# Shaping a nanobody against a CoA-binding domain

The starting design is a nanobody that sits with all three binding loops, CDR1 to CDR3, against a CoA-binding domain-containing protein from Bacteroidota. Every structure and outcome here is a computational prediction, and none comes from an experiment.

Target, possibly one domain of the full protein: MITVVLGASTNPRRYSYKAVEVLLEAKHEVIPVSIKKGSVFDLPIQSEYPKDVKIDTIAMYLGAENQKAHYDSILANPPRRIIFNPGTYNPEFQQLLKEKGVDVVNDCVLIMNSRGIY

Starting nanobody: QVQLVESGGGLVQPGGSLRLSCVDSRSSFWGIQRNWYRQAPGKERELVAALDILGSTEYADSVKGRFTISRDNAKNTVYLQMRDLKPEDTAVYYCNLELVDELVEDPWGQGTQVTVSS

Numbering is sequential along each chain, without an antibody scheme. In CDR1, F29 and I32 cover the target's P86–G87 loop, and Q33 hydrogen-bonds to target Y15. In CDR2, I53 lies against target Y15 and C108, and L54 against target L110 and I111.

In CDR3, the L99 backbone bonds to target R14, V100 meets target Y15 and Y61, and L103 touches target I35. D101 hydrogen-bonds to target G63 and N66, while E102 bonds to target S9 and forms salt bridges with target R14 and K36.

Each mutant is made from, and compared with, the template, meaning the best design so far.

## Contacts across the three loops

Q: How does the pair I53L and L103H fare?

A: It ranks far lower and is discarded. In CDR2, L53 keeps target C108 and adds P86, but trades packing against target Y15 for a backbone hydrogen bond, while neighboring L54 loses target L110. In CDR3, H103 retains target I35 and adds K36. Disturbed hydrophobic packing may matter, but either substitution could be responsible.

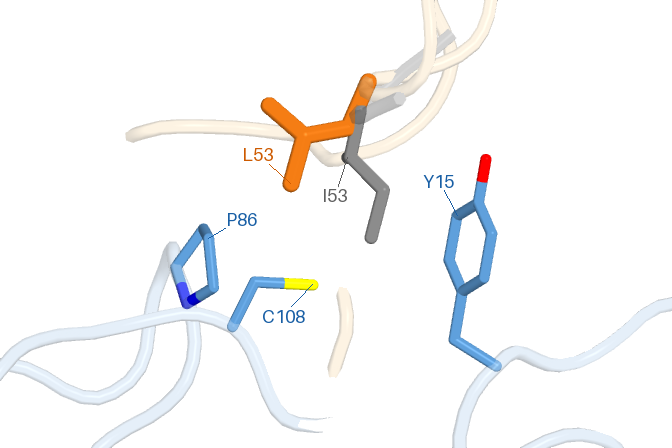
I53L is shown with the old side chain gray, the new one orange, and target Y15, P86 and C108 blue. Only one of the repeated predictions is pictured each time, with dashes for its possible hydrogen bonds; the text counts only contacts that most of the models share.

Q: What does G31P do in CDR1?

A: It is predicted to destabilize the complex. Glycine only grazes target P86, and proline has no lasting contact. Despite new packing elsewhere, Q33 loses its bond to target Y15, and CDR2 loses target C108 and L110. Proline's restricted backbone may reshape the loop.

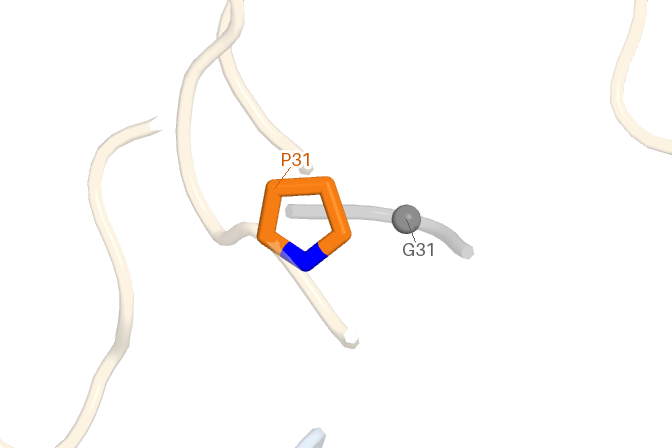
G31P is shown with the old binder laid onto the new pose and no target residue near enough to draw.

Q: What follows from D101Q in CDR3?

A: The mutant is a poorer predicted binder. Aspartate rests against target L62 and G63 and bonds to the G63 backbone and N66. Glutamine instead touches target G87 and makes a backbone bond to R14. The pose shifts, and E102 loses its bond to target S9, suggesting that the short carboxylate anchors CDR3.

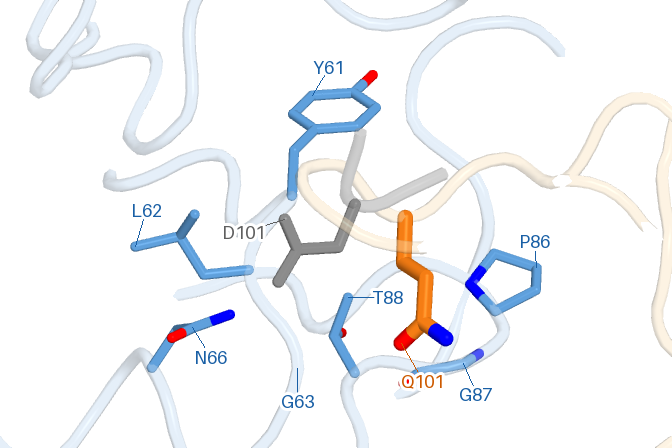
D101Q appears with target residues including L62, G63, N66 and G87.

Q: Where does Q33S rank?

A: It ranks lower than the template. Like glutamine, serine hydrogen-bonds to target Y15, and it adds packing and a backbone bond there. The contacts do not explain the drop.

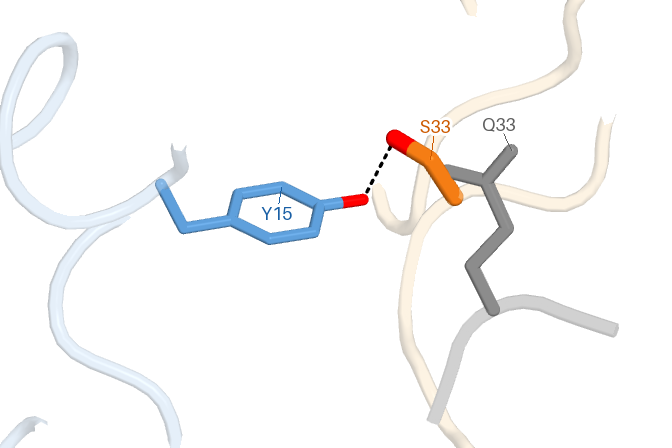
Q33S is shown beside target Y15.

Q: What is the effect of V100I?

A: A weaker binder is expected. Isoleucine keeps valine's contacts with target Y15 and Y61 and also reaches N85, G87 and T88. The extra carbon may crowd a space that valine already fills, so broader contact need not mean a better fit.

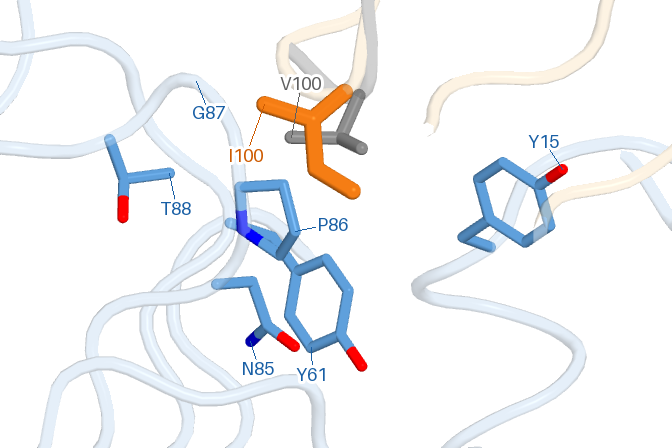
V100I sits among target Y15, Y61 and N85 through T88.

## Around target Y15 and P86

Q: How does D52T in CDR2 compare?

A: It ranks higher and becomes the template. Both side chains merely brush target Y15, and D101 loses its packing against target G63, so contacts offer no clear reason. Removing a charge at the interface margin might lower the cost of shedding water.

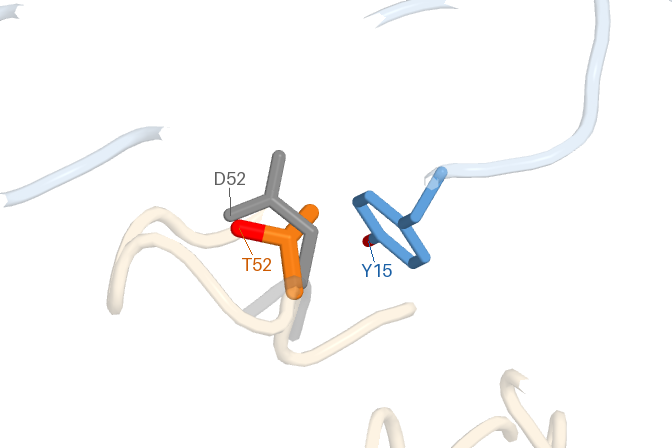
D52T is shown near target Y15.

Q: With T52 in place, what does G31A do?

A: It is predicted to destabilize the complex greatly. Alanine lacks glycine's faint contact with target P86. I32 exchanges target G87 for Y15, and Q33 loses its hold on that tyrosine. As with proline, the loop may need a backbone shape that glycine adopts more easily.

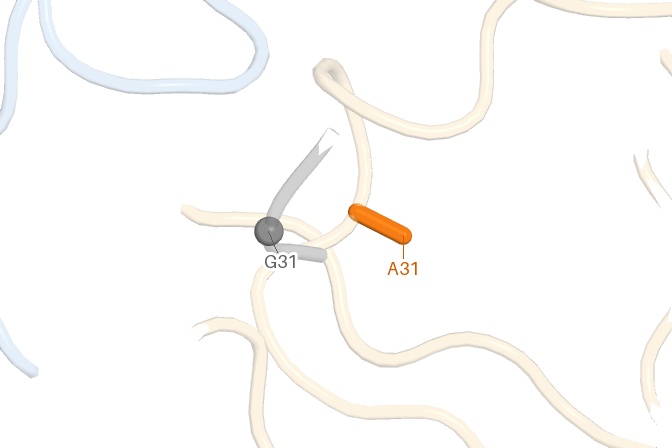
G31A is shown with the old binder overlaid on the new pose and no target residue within drawing range.

## CDR3 near target R14 and K36

Q: What happens when F29I accompanies E102Q?

A: The mutant ranks lower. Binder position 29 has no lasting contact in either this template or the mutant. Q102 keeps the bond to target S9 and adds one to the A8 backbone, but loses the salt bridge to K36. The missing charge is the likelier cause, though it is not tested alone here.

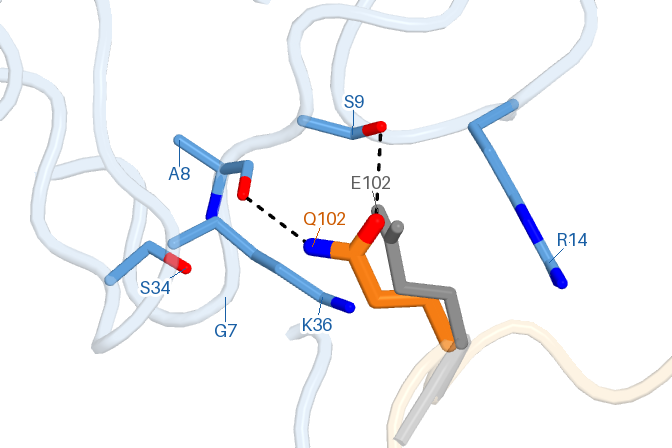
E102Q appears with target residues including A8, S9, R14 and K36.

Q: How does L99M fare?

A: Its rank is essentially unchanged, and the template keeps leucine. Both residues bond to target R14 through the binder backbone, which may explain why a similar hydrophobic side chain is tolerated. Elsewhere, F29 regains target G87 while I32 loses target P86 and G87.

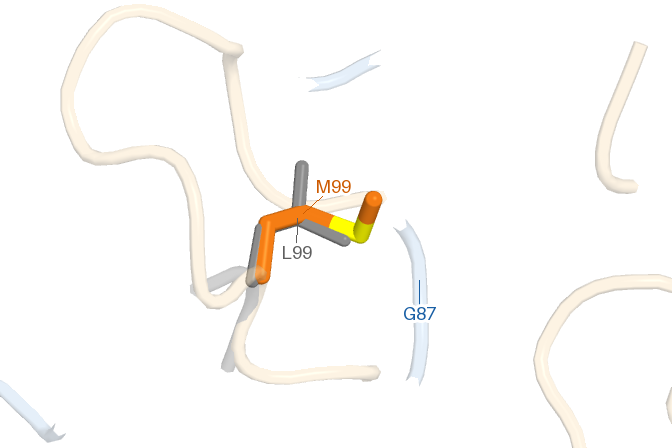
L99M is shown with target G87.

Q: What comes of E102W?

A: This is a much poorer predicted binder. Tryptophan still lies against target S9, R14 and K36 and gains a bond to the G7 backbone. However, glutamate's bond to S9 and salt bridge to K36 disappear, as does the bond from binder L99 to target R14. A bulky neutral ring seems ill suited to this positively charged site.

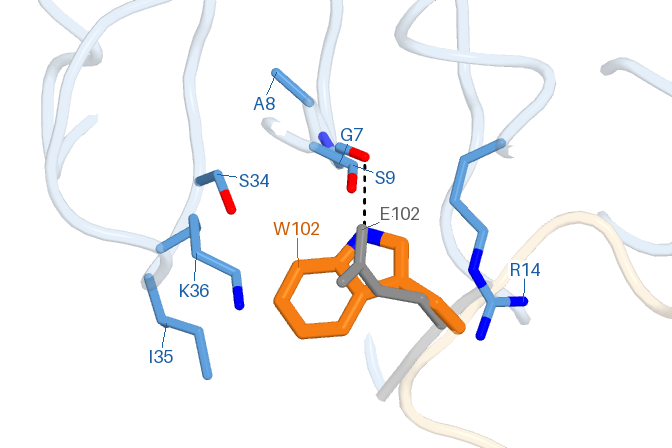
E102W is drawn among target residues including G7, S9, R14 and K36.

## Along the target's P86–G87 loop

Q: How do W30F and G31W perform together?

A: They are expected to give a weaker binder. F30 loses the glancing contact that W30 has with target P86. W31 settles against that proline, but I32 loses target G87. The result fits a preference for glycine at 31, although the two effects cannot be separated.

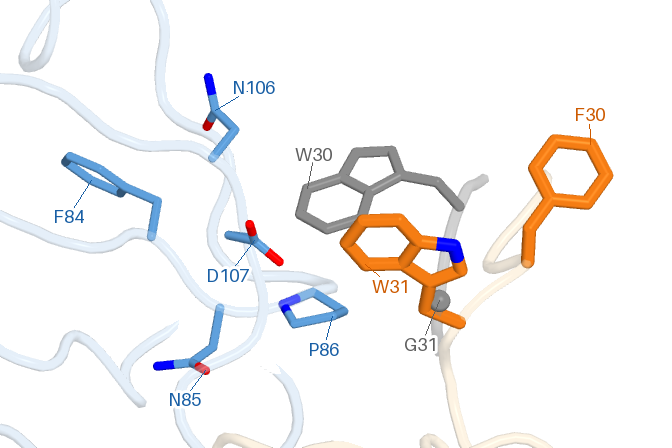
W30F and G31W appear with target F84, N85, P86, N106 and D107.

Q: How do W30F and I53M perform together?

A: They are predicted to stabilize the complex, and both join T52 in the template. F30 skims target P86 as tryptophan does. M53 keeps the contacts that I53 has in the T52 template: a backbone bond to target Y15 and packing against Y15, P86 and C108. Flexible methionine may fit this surface more comfortably, but neither substitution can take sole credit.

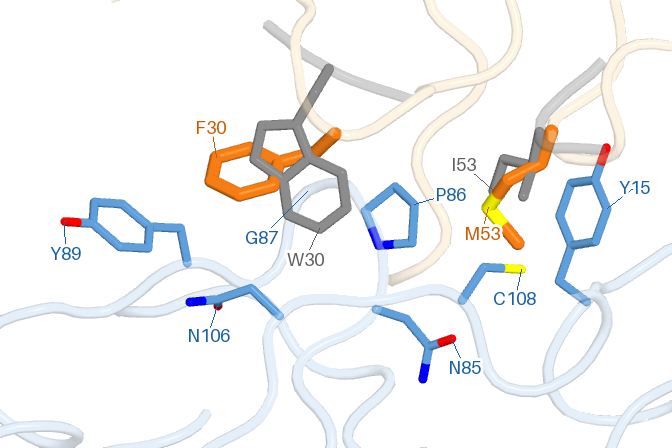
I53M and W30F are shown with target residues including Y15, P86 and C108.

Q: What results from G31A with I32G?

A: The pair ranks lower. A31 only brushes target P86 and G87, adding little to glycine's light touch, while G32 gives up isoleucine's packing on both. Lost hydrophobic cover and altered backbone preferences could each contribute.

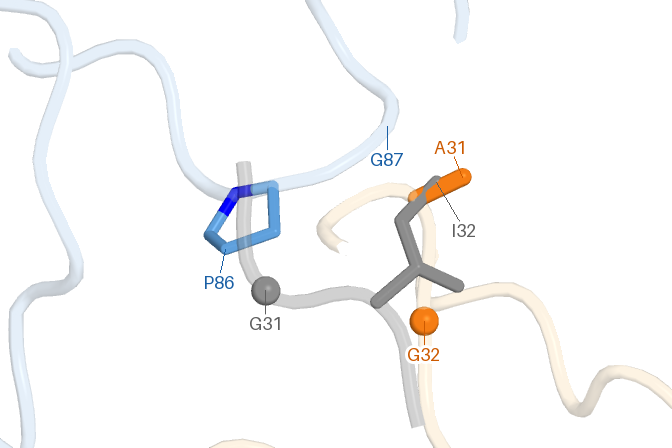
I32G and G31A are shown beside target P86 and G87.

## The acidic stretch of CDR3 and its flanks

Q: Where does D101N with V104F rank?

A: It ranks far lower. In the template, D101 bonds to target G63 and N66, and V104 grazes that asparagine. The mutant cannot be placed reliably, so its contacts are unknown. Losing aspartate is a plausible cause, given D101Q, but the larger ring at 104 may also matter.

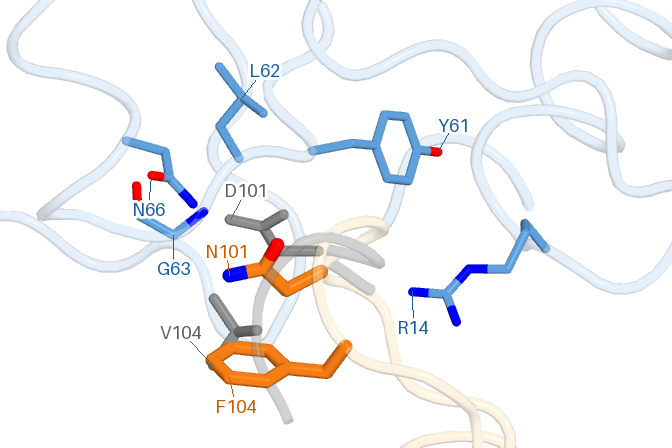
D101N and V104F appear with target R14, Y61, L62, G63 and N66.

Q: What does E102S do?

A: A much weaker binder is expected. The modelled pose is too uncertain to assign contacts. Serine lacks both the charge and the reach with which glutamate engages target S9, R14 and K36, which probably accounts for the loss.

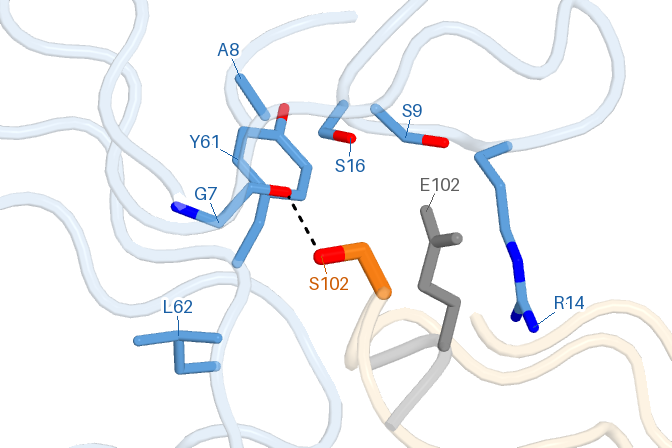
E102S is shown with target residues including A8, S9, R14 and Y61.

Q: What is the effect of L99R?

A: It is predicted to destabilize the complex severely. The backbone bond to target R14 survives, and binder E98 gains a salt bridge to target R13. Yet I32 loses target P86 and G87, and V100 loses target Y15. Since L99M loses the same I32 contacts without penalty, the added charge or the disturbance of V100 is a likelier explanation.

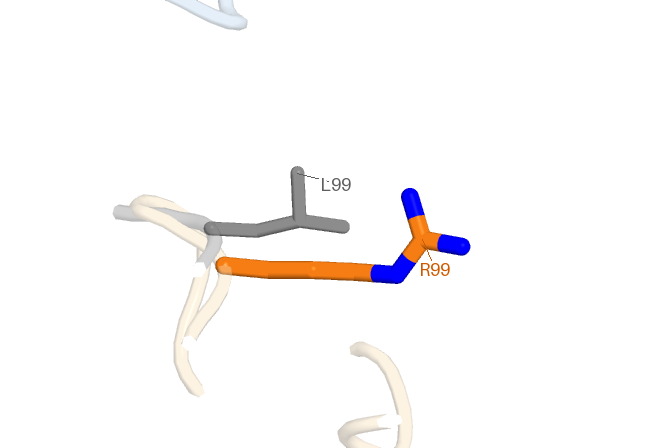
L99R is shown with no target residue close enough to draw.

## The whole interface

The best design carries W30F, D52T and I53M. It ranks far higher than the start, and its interface is predicted with confidence.

Final nanobody: QVQLVESGGGLVQPGGSLRLSCVDSRSSFFGIQRNWYRQAPGKERELVAALTMLGSTEYADSVKGRFTISRDNAKNTVYLQMRDLKPEDTAVYYCNLELVDELVEDPWGQGTQVTVSS

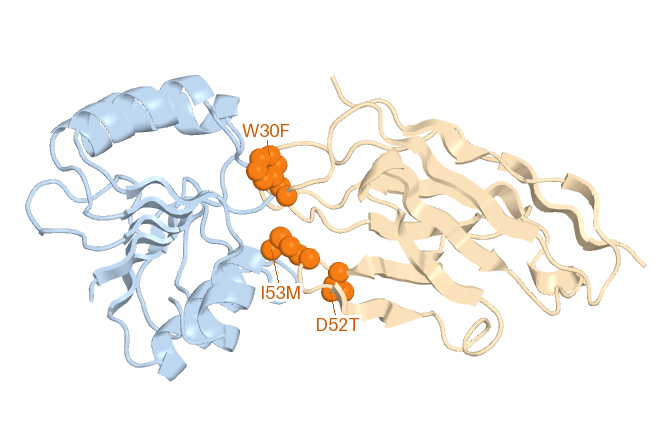
The final complex shows the target in pale blue and the binder in pale orange, with side chains that differ from the start as orange spheres.

The predictions favor acidic anchors in CDR3: a short aspartate at 101 for target G63 and N66, and a longer glutamate at 102 for target S9, R14 and K36. Around target Y15, they favor binder Q33 as a hydrogen-bond partner and compact V100 for packing. Hydrophobic side chains carry much of the rest, with I32 on target P86 and G87, M53 on target Y15, P86 and C108, L54 on target L110 and I111, and L103 on target I35.

At the binder's margins, the predictions favor glycine at 31, threonine over aspartate at 52, F30 in combination with M53, and leucine or methionine at 99. They argue against replacing either acidic anchor with a neutral residue, giving position 31 a side chain, shortening Q33, enlarging V100 or placing arginine at 99, even when such a substitution adds contacts.